User: The target is the universal stress protein from Lactobacillales, possibly one domain of it, and the binder is a nanobody, numbered sequentially along the chain shown.
Target sequence: MQHYQKILIAVDGSDQAEKAFKKAANVALRNKATLYIAHIIDMRAFQSVTSFDDEMADRATAVAKNTLTDYENYAKKLGVEDIQTVIEYGAPKTLIAKQLPTQYGIDLVMMGATGLNAVERLLIGSVSEYVIRHAPCDVLVVRTDLDNTTPSA
Starting nanobody sequence: QVQLVESGGGLVQAGGSLRLSCAASGLKFDFYAVGWFRQAPGKEREFVAAIGISDNTYYADSVKGRFTISRDNSKNTQYLQMNSLKPEDTAVYYCAAGRRVGPDIPENYDYWGQGTQVTVSS

Predicted structure:
């Protein structure tokens, strides 16, 4: 069985992202890997407003920082020793599939069956499909559809 | 009106240390990736170090282990601690801030300082 050293998980605060993240944290713990927890801010949402874009970008960054703090604390409590949080502006598909894996030397990308938009368990989100097709490393897609109906602990 | 102002440059003997500072006004560093680049006379501007929005650090191979980038967001200031300096480190050092991916790509930085001279004598 291959040992992974650098695992990437992208998160957005959704229930699906949280479930995929928890599995990624356990995989990182088992492999004694560095866990990269990334939140991607899509710049296309800000390009139509010039000066307002900077204020919206700052607020989006603040939300991302708070979200990543929660995930980081969970991974620390679980016992993951090496955690890196990442905030990046850009297109989620290309960042997760190409730029972040190359930049950090990621050898496993983990993601849920659904992305930011919840879809039924039989559908793969467009980000997940793109990452599977283009990532330069192993990709593990976490099935989150069974947990969507279960009350959280 | 964003302004980045570098300080802390100067003349130092090989093996010595310097600490560069970059103070910002008109933006908050905690919402930007911040980087250092350097340019020696007759050479292209080269990447030195960067610190991302979430405090991930990046270093050029030539400075790994000798240089440390950091920031103090409460002072809206970033720092480059330069240890074990070599004559090859002689250059003008520029502070930069941006949001885009690729910490070693100058075009991804929207704001630049005026530069501070570092000279390392042997």
């Amino acid at each position: 069985m291959q040992h992974y050293q650098k695992i990437l998980i992208a998160v957005d605060g959704s229930d699906q992202a949280e479930k995929a993240f928890k599995k990624a944290a356990n995989v990182a713990l088992r492999n004694k890997a560095t866990l990269y927890i990334a939140h991607i801010i899509d710049m296309r949402a800000f390009q139509s407003v010039t000066s307002f874009d900077d204020e919206m970008a700052d607020r989006a960054t603040a939300v991302a920082k708070n979200t990543l703090t929660d995930y980081e604390n969970y991974a620390k409590k679980l016992g993951v020793e090496d955690i890196q949080t990442v905030i990046e502006y850009g297109a989620p598909k290309t960042l997760i599939a190409k730029q972040l894996p190359t930049q950090y030397g990621i050898d496993l990308v983990m993601m849920g069956a659904t992305g930011l938009n919840a879809v039924e368990r039989l559908l793969i989100g467009s980000v997940s499909e793109y990452v599977i097709r283009h990532a330069p490393c192993d990709v593990l897609v976490v099935r989150t559809d069974l947990d969507n109906t279960t009350p959280s602990a | 009106q964003v302004q980045l102002v570098e300080s802390g440059g100067g003349l130092v003997q090989a093996g010595g240390s310097l600490r560069l500072s970059c103070a910002a006004s008109g933006l908050k560093f905690d919402f930007y990736a911040v980087g250092w680049f350097r340019q020696a006379p007759g050479k292209e501007r080269e990447f030195v170090a960067a610190i991302g929005i979430s405090d991930n650090t990046y270093y050029a191979d030539s400075v790994k282990g000798r240089f440390t980038i950091s920031r103090d967001n409460s002072k809206n200031t970033q720092y480059l601690q330069m240890n074990s300096l070599k004559p090859e480190d002689t250059a003008v050092y520029y502070c930069a801030a941006g949001r885009r991916v690729g910490p070693d790509i100058p075009e991804n930085y929207d704001y630049w300082g005026q530069g501070t001279q570092v000279t390392v004598s042997s």
Structures and binding outcomes here are all computed, the outcomes from predicted interface scores, and none has been measured. The first step is Tyr32Trp/Ser54Lys. Tyr32, in CDR1, lightly touches the target's Asp54 and Asp58. Ser54, in CDR2, packs against the target's Thr85 and Val86 and hydrogen-bonds to the backbone of its Ile87. Tell me whether this pair affects how the nanobody binds the target.

Reply: It seems to: predicted binding weakens by a large margin, so the start remains the running best. The model gives no dependable placement for either new side chain, so new contacts can't be described. One plausible reason is that lysine is long and charged where a small serine sat close to the strand. With two edits made together, the blame can't be divided.

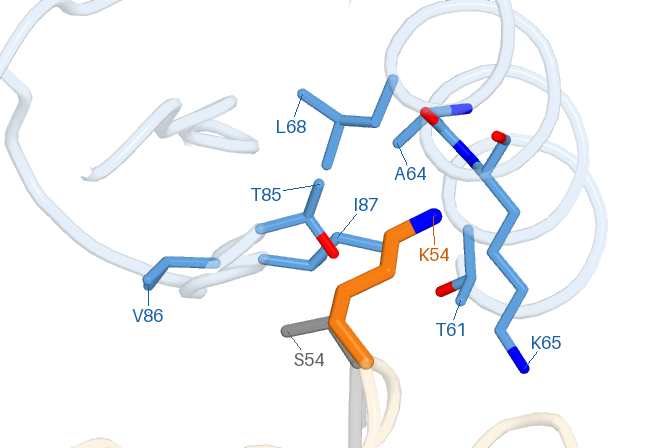
Ser54Lys laid onto the earlier design's pose, near Thr85, Val86 and Ile87; the old side chain is gray, the new one orange and the target's residues blue. Throughout, dashed lines are the polar contacts of just the one model drawn; the text goes by what most predictions agree on, which may be fewer bonds.

User: Next is a single edit in CDR3, Arg99Tyr. Arg99 forms a salt bridge with the target's Asp54 and Asp58 and packs on its Ala57 and Tyr89. Is the Arg99Tyr variant predicted to be the better binder here?

Reply: No, predicted far worse, and Arg99 stays. The tyrosine has no reliable modelled position. The likely reason is charge: tyrosine can still pack, but it offers no positive charge to two neighbouring acids. Because nothing else changes, this loss belongs to position 99 alone.

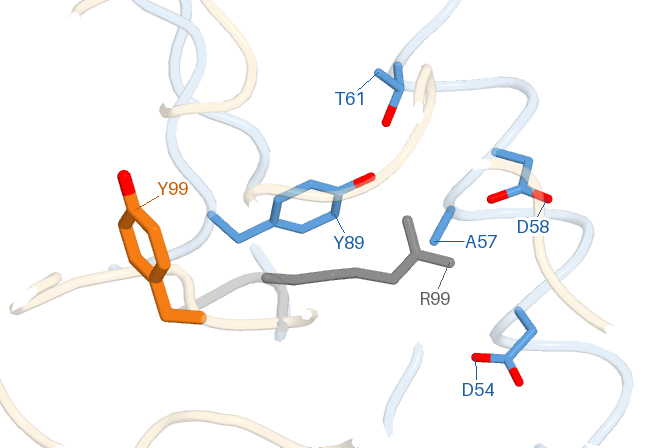
Arg99Tyr laid onto the earlier design's pose, with the target's Asp54, Asp58, Ala57 and Tyr89.

User: The following step is Tyr32Ala/Tyr58Trp. Tyr32 still has only its light touch on the target's Asp54 and Asp58. Tyr58, in CDR2, hydrogen-bonds to and packs on the target's Gln103 and Tyr104. What's the effect on binding?

Reply: Negative, by the prediction, so neither edit is kept. The new contacts are too uncertain to read. Tryptophan keeps an aromatic ring at 58 but is bulkier than tyrosine, which may fit less well; alanine also removes the ring at 32. Either edit could be responsible.

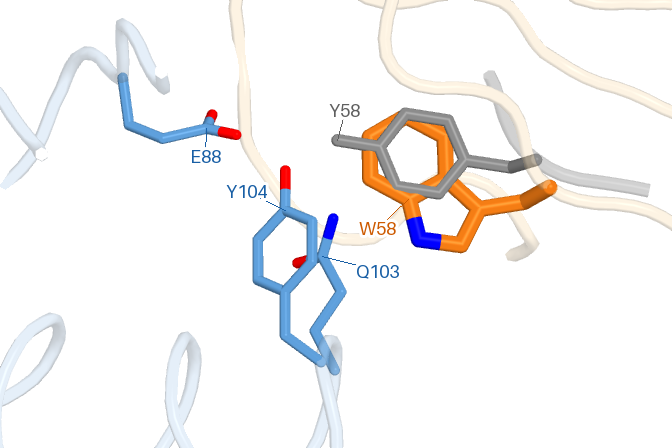
Tyr58Trp beside the target's Glu88, Gln103 and Tyr104.

User: Now Phe31Pro/Ile53Val. Phe31, in CDR1, packs on the target's Asp58, Thr61 and Ala62, while Ile53, in CDR2, packs on its Ile87 and Tyr89. Tell me whether these edits affect how the binder binds.

Reply: They seem to: predicted binding drops a long way, and the running best is still the start. No trustworthy pose exists for the pair. Both replacements are smaller, and proline has no aromatic ring, so lost packing is a reasonable inference. How much each edit costs is unknown.

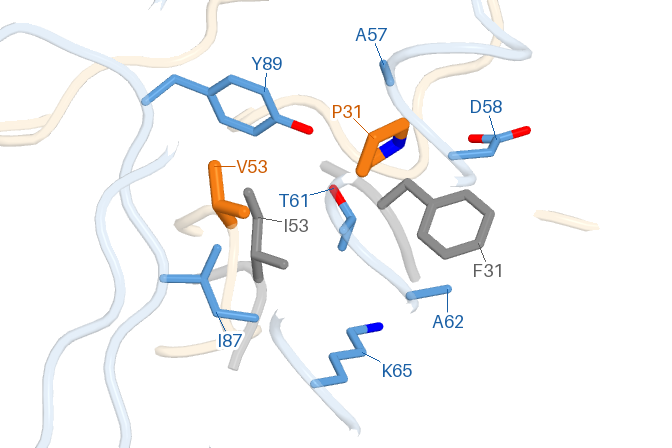
Phe31Pro and Ile53Val, with the target's Asp58, Thr61, Ala62, Ile87 and Tyr89.

User: The next edit stands alone: Asn56Asp in CDR2. Asn56 hydrogen-bonds to the target's Gln84. Is the Asn56Asp variant predicted to be the better binder?

Reply: No, predicted worse, so Asn56 remains. The new contacts can't be read with confidence. Asparagine and aspartate are nearly the same size, so the likely problem is the negative charge, or the loss of the neutral amide, rather than the shape.

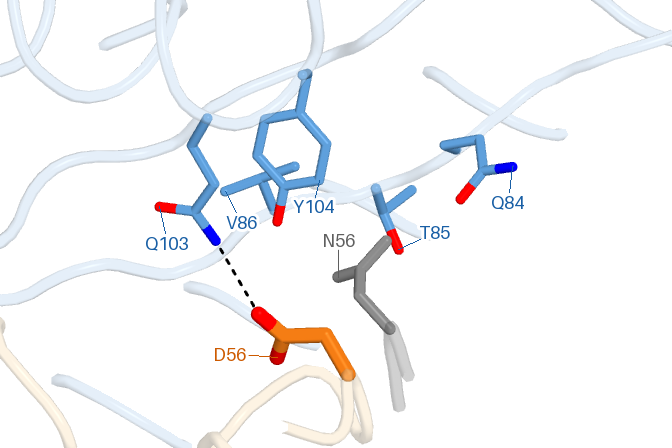
Asn56Asp near the target's Gln84, Thr85, Val86 and Tyr104.

User: Another single edit, Tyr58Phe. As before, Tyr58 both hydrogen-bonds to and packs on the target's Gln103 and Tyr104. What's its effect on binding?

Reply: Positive, as predicted, and Phe58 is carried forward into the running best. Phenylalanine still packs on Gln103 and Tyr104 but loses both hydrogen bonds, and Asn56 loses its hydrogen bond to Gln84 as well. The contact changes therefore don't explain the gain. They suggest only that the ring matters more here than the hydroxyl.

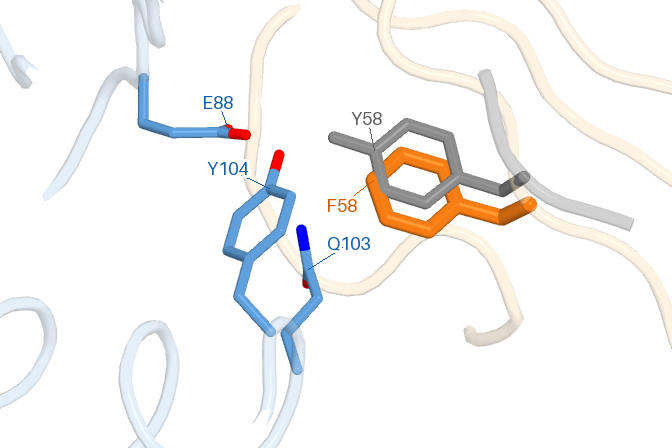
Tyr58Phe against the target's Gln103 and Tyr104, with Glu88 nearby.

User: From that new running best, the step is Ile53Tyr/Phe58Trp. Ile53 packs on the target's Ile87 and Tyr89, and Phe58 on its Gln103 and Tyr104. Tell me whether this affects binding.

Reply: It seems to: the prediction is much weaker binding, and Ile53 and Phe58 both stay. Neither new side chain is placed reliably. Both edits add bulk at positions already packed against the target, so crowding is a fair guess, though the two can't be separated.

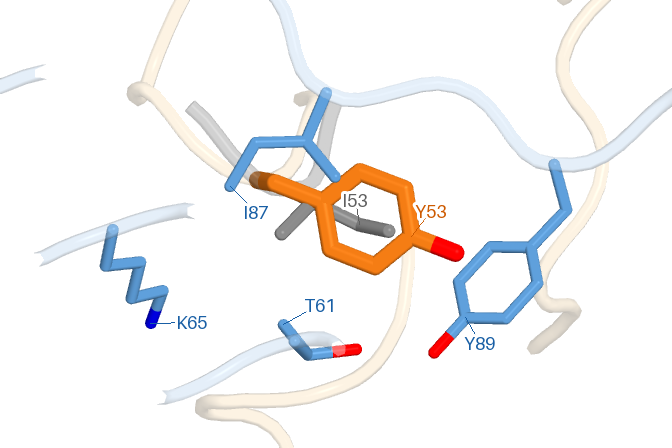
Ile53Tyr beside the target's Thr61, Lys65, Ile87 and Tyr89.

User: Then Ile53Leu/Arg99Lys/Gly102Asp. Ile53 packs on the target's Ile87 and Tyr89. Arg99 bridges its Asp54 and Asp58 and packs on Ala57 and Tyr89. Gly102, in CDR3, just grazes its Gln103. Is this variant predicted to be the better binder?

Reply: No, predicted far worse, and all three edits are dropped. Again there is no pose firm enough to describe. Lysine keeps the positive charge and leucine keeps the greasy character, so these are mild swaps on paper. Gly102Asp adds a negative charge, but nothing here shows which edit does the damage.

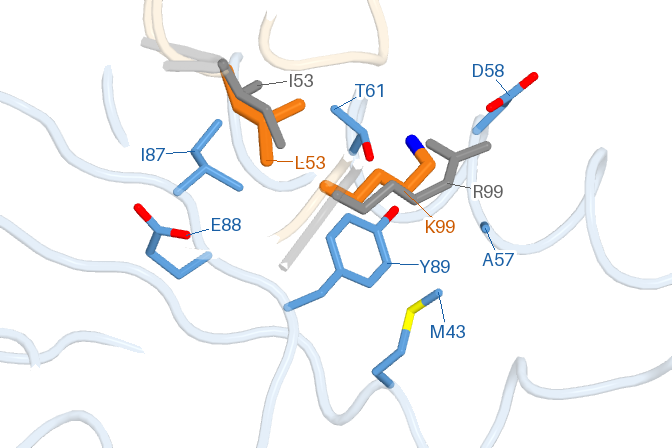
Arg99Lys and Ile53Leu, with the target's Ala57, Asp58, Ile87 and Tyr89.

User: The next step is Phe29Leu/Ser54Ala/Val101Pro. Phe29, in CDR1, has no lasting contact with the target. Ser54 hydrogen-bonds to the backbone of the target's Thr85 and Ile87. Val101, in CDR3, packs on its Glu88, Leu95 and Gln99. What's the effect?

Reply: Positive, in the prediction, so all three edits join the running best. Leu29 still makes no lasting contact. Ala54 gives up the hydrogen bonds but packs on Thr85, Val86 and Ile87, and Pro101 keeps Leu95 and Gln99 while losing Glu88. Elsewhere, the binder's Asp30 gains a salt bridge with the target's Lys65, and Asn56 loses its packing on Tyr104. A small, nonpolar residue probably suits position 54, but the gain belongs to the trio.

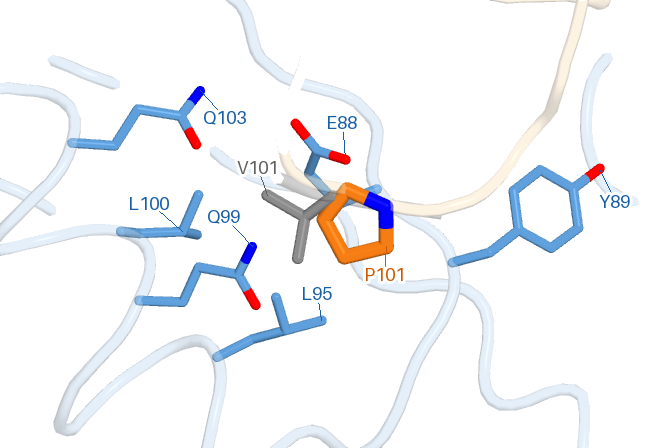
Val101Pro near the target's Glu88, Leu95 and Gln99.

User: Now Asp30Gly/Pro101His. Asp30, in CDR1, meets the target's Lys65 through a backbone hydrogen bond and a side-chain salt bridge. Pro101 packs on the target's Leu95 and Gln99. Tell me whether the pair affects binding.

Reply: It seems to: predicted binding improves, and both edits are carried forward. Gly30 keeps the backbone hydrogen bond but not the salt bridge. His101 packs on Glu88, Leu95 and Gln99 and hydrogen-bonds to Glu88. That new polar contact may outweigh the lost salt bridge, though the edits aren't tested apart.

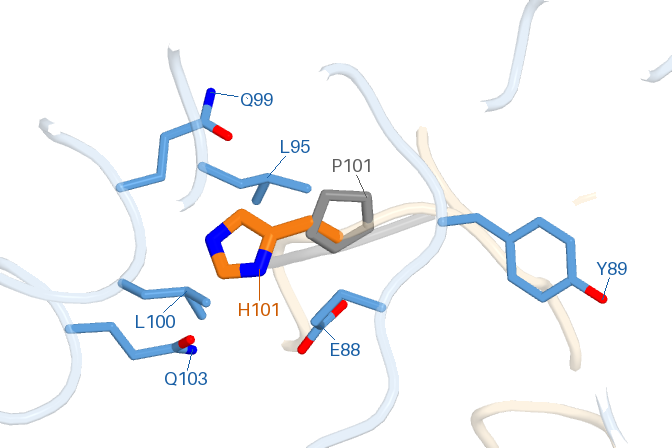
Pro101His with the target's Glu88, Leu95 and Gln99.

User: The next step is Tyr32Arg/Phe58Tyr/His101Leu. Tyr32 lightly touches the target's Asp54, Phe58 packs on its Gln103 and Tyr104, and His101 has the Glu88, Leu95 and Gln99 contacts just described. Is this variant predicted to be the better binder?

Reply: No, predicted far worse, so the running best is unchanged. The model doesn't settle on a usable pose. Leucine can't replace histidine's hydrogen bond to Glu88, and Phe58Tyr undoes an edit that helped on its own. Those are possible contributions, not a proven split.

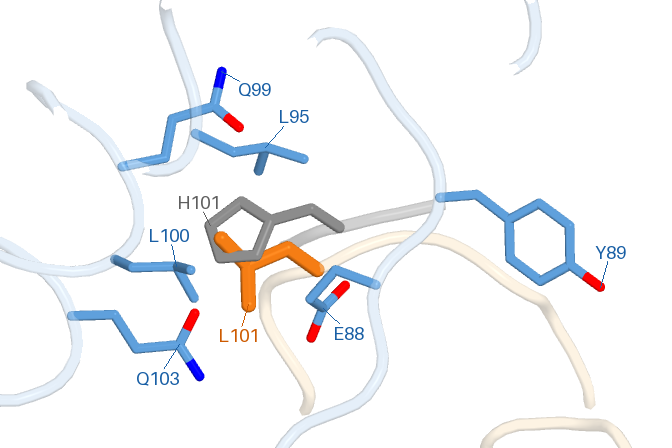
His101Leu near the target's Glu88, Leu95 and Gln99.

User: Then Tyr32Asp/Ile53Val/Phe58Ile. Tyr32 brushes the target's Asp54. Ile53 packs on its Ile87 and Tyr89, and its backbone hydrogen-bonds to Lys65. Phe58 packs on Gln103 and Tyr104. What's the effect?

Reply: Negative, and strongly so in the prediction; none of the three is kept. This time the contacts are visible. Asp32 has no lasting one, Val53 packs on Thr61, Lys65 and Ile87 but loses Tyr89, and Ile58 packs on Glu88 and Gln103 but loses Tyr104. The whole binder shifts, and Phe31 loses its packing on Asp58, Thr61 and Lys65. That broader loss of packing is the likeliest reason, whichever edit starts it.

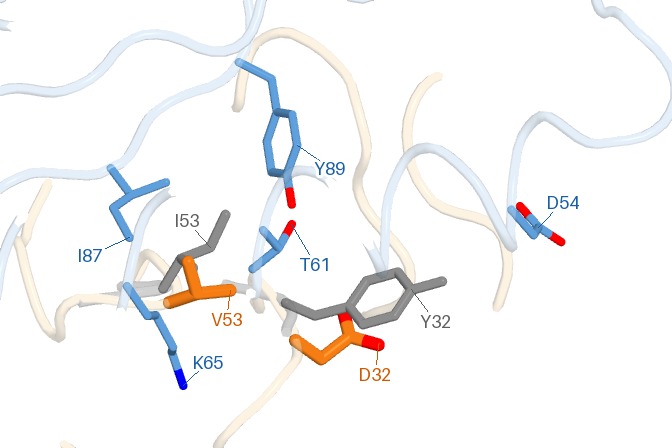
Ile53Val and Tyr32Asp, with the target's Asp54, Thr61, Lys65, Ile87 and Tyr89.

User: Next, His101Trp/Tyr111His. His101 hydrogen-bonds to the target's Glu88 and packs on Glu88, Leu95 and Gln99. Tyr111, late in CDR3, lightly touches its Asp54. Tell me whether these edits affect binding.

Reply: They seem to: predicted binding weakens, and His101 and Tyr111 stay. Trp101 packs on the same three residues and gains a backbone-to-backbone hydrogen bond with Tyr89, but loses the one to Glu88. His111 has no lasting contact. The contacts don't settle the cause; tryptophan's bulk is one possibility.

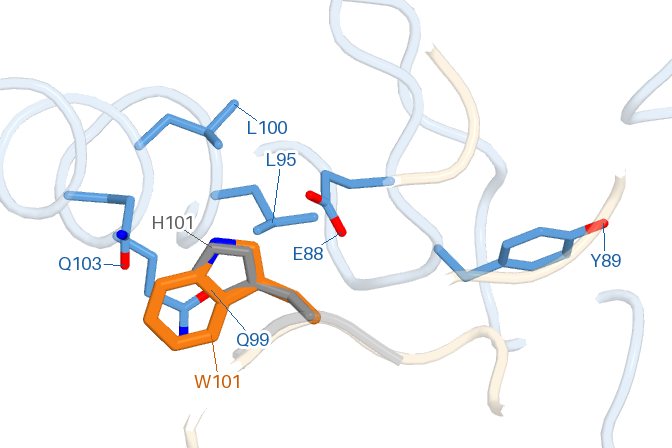
His101Trp near the target's Glu88, Tyr89, Leu95 and Gln99.

User: A single edit now, Arg100Gly in CDR3. Arg100 packs on the target's Met43. Is the Arg100Gly variant predicted to be the better binder?

Reply: No, predicted worse, so Arg100 remains. Glycine makes only a slight contact with Glu88. It has no side chain to cover Met43, and that lost packing is the probable reason.

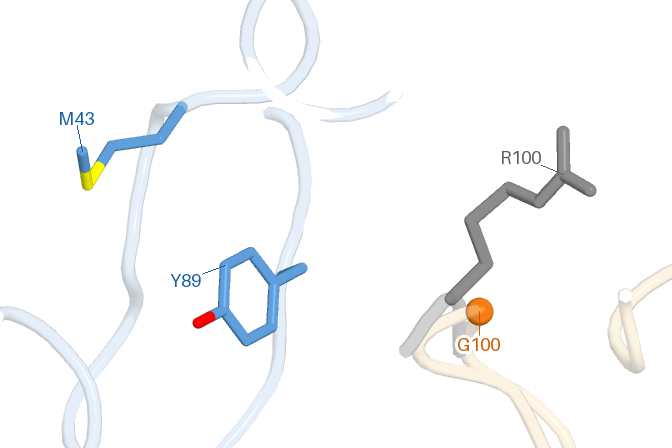
Arg100Gly with the target's Met43 and Tyr89.

User: The step after that is Gly52Ala/His101Pro. Gly52, in CDR2, has no lasting contact with the target. His101 still has its hydrogen bond to Glu88 and its packing on Glu88, Leu95 and Gln99. What's the effect?

Reply: Positive, by the prediction, and both edits enter the running best. Ala52 lightly touches Glu88 and Tyr104, while Pro101 packs on Leu95 alone. Asn56 gains more: hydrogen bonds to Gln84 and to the backbone of Thr85, plus packing on Tyr104. Those gains may compensate for what His101 gave up, but the pair shares the credit.

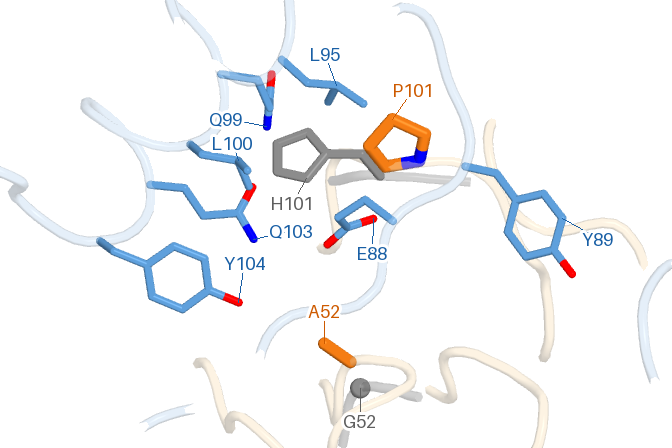
His101Pro and Gly52Ala, with the target's Glu88, Leu95, Gln99 and Tyr104.

User: Now Asn56Asp/Pro103Val/Tyr111Leu. Asn56 hydrogen-bonds to the target's Gln84, Tyr104 and the backbone of Thr85, and packs on Tyr104. The binder's Pro103 packs on the target's Gln103, and Tyr111 hydrogen-bonds to its Asp54. Tell me whether this affects binding.

Reply: It seems to: predicted binding falls sharply, and the running best keeps all three original residues. The new side chains have no dependable positions. Asn56Asp is also unfavorable alone, and leucine can't make tyrosine's side-chain hydrogen bond to Asp54, so both may contribute.

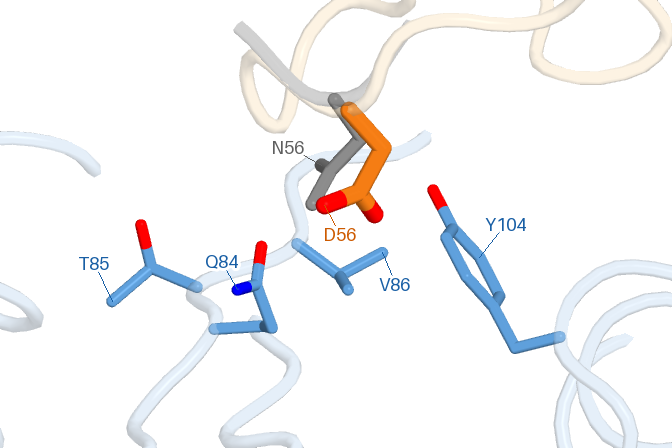
Asn56Asp laid onto the earlier design's pose, with the target's Gln84, Thr85 and Tyr104.

User: And Phe31Asp/Tyr111Trp? Phe31 packs on the target's Asp58, Thr61 and Lys65, and Tyr111 hydrogen-bonds to its Asp54. Is this variant predicted to be the better binder?

Reply: No, predicted far worse, and neither edit is kept. No new contacts can be assigned. Aspartate removes the aromatic packing and puts a negative charge near Asp58, a likely cost, although the tryptophan may add its own.

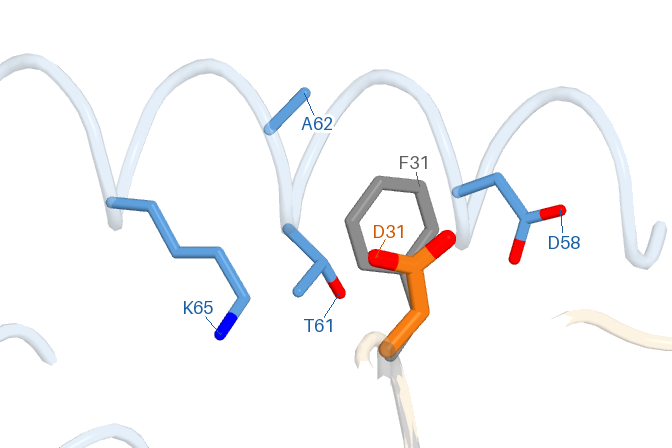
Phe31Asp laid onto the earlier design's pose, with the target's Asp58, Thr61 and Lys65.

User: Which design is the overall best, then, and how does it differ from the start?

Reply: It is the running best set by Gly52Ala/His101Pro. Relative to the start it carries Phe29Leu, Asp30Gly, Gly52Ala, Ser54Ala, Tyr58Phe and Val101Pro. It is predicted to bind far better than the start, with a confidently modelled interface.
Final nanobody sequence: QVQLVESGGGLVQAGGSLRLSCAASGLKLGFYAVGWFRQAPGKEREFVAAIAIADNTFYADSVKGRFTISRDNSKNTQYLQMNSLKPEDTAVYYCAAGRRPGPDIPENYDYWGQGTQVTVSS

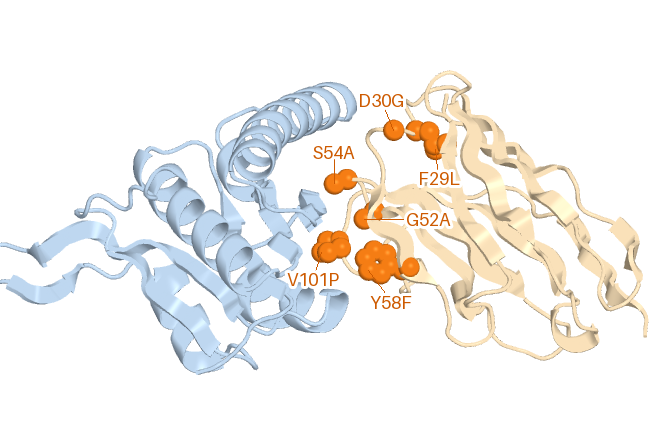
The whole final complex, with the target pale blue, the binder pale orange and the side chains that differ from the start shown as orange spheres.

User: What does this target want from a binder?

Reply: The predictions favor a positive charge facing the target's Asp54 and Asp58, with aromatic and greasy packing around it. Arg99 supplies the charge. Tyrosine there is much worse alone, and lysine appears only in a losing combination, so charge may not be the whole requirement. Arg100 is also worth keeping for its cover of Met43.

In CDR2, position 58 favors phenylalanine: it beats tyrosine in a direct swap, while tryptophan and isoleucine appear only in losing combinations. Position 56 favors neutral asparagine over aspartate. Position 54 seems to want something small, since alanine is in a winning set and lysine in a losing one. Ile53 looks well matched to Ile87 and Tyr89; valine, leucine and tyrosine all sit in losing sets, though none is tested alone.

In CDR1, Phe31 appears to be valuable packing, and position 30 can be glycine, which keeps the backbone hydrogen bond to Lys65. Tyr32 touches little, yet every set that replaces it loses, so changing it is a risk of unknown size. In CDR3, position 101 accepts proline or histidine in winning sets, while leucine and tryptophan appear in losing ones. Pro103 and Tyr111 are best left alone, on evidence that is only combined.

What to avoid, then, is added negative charge near Asp54 and Asp58, aspartate at 56, and extra bulk at tightly packed CDR2 positions. More hydrogen bonds aren't automatically better: Tyr58Phe loses several and is still predicted to improve binding.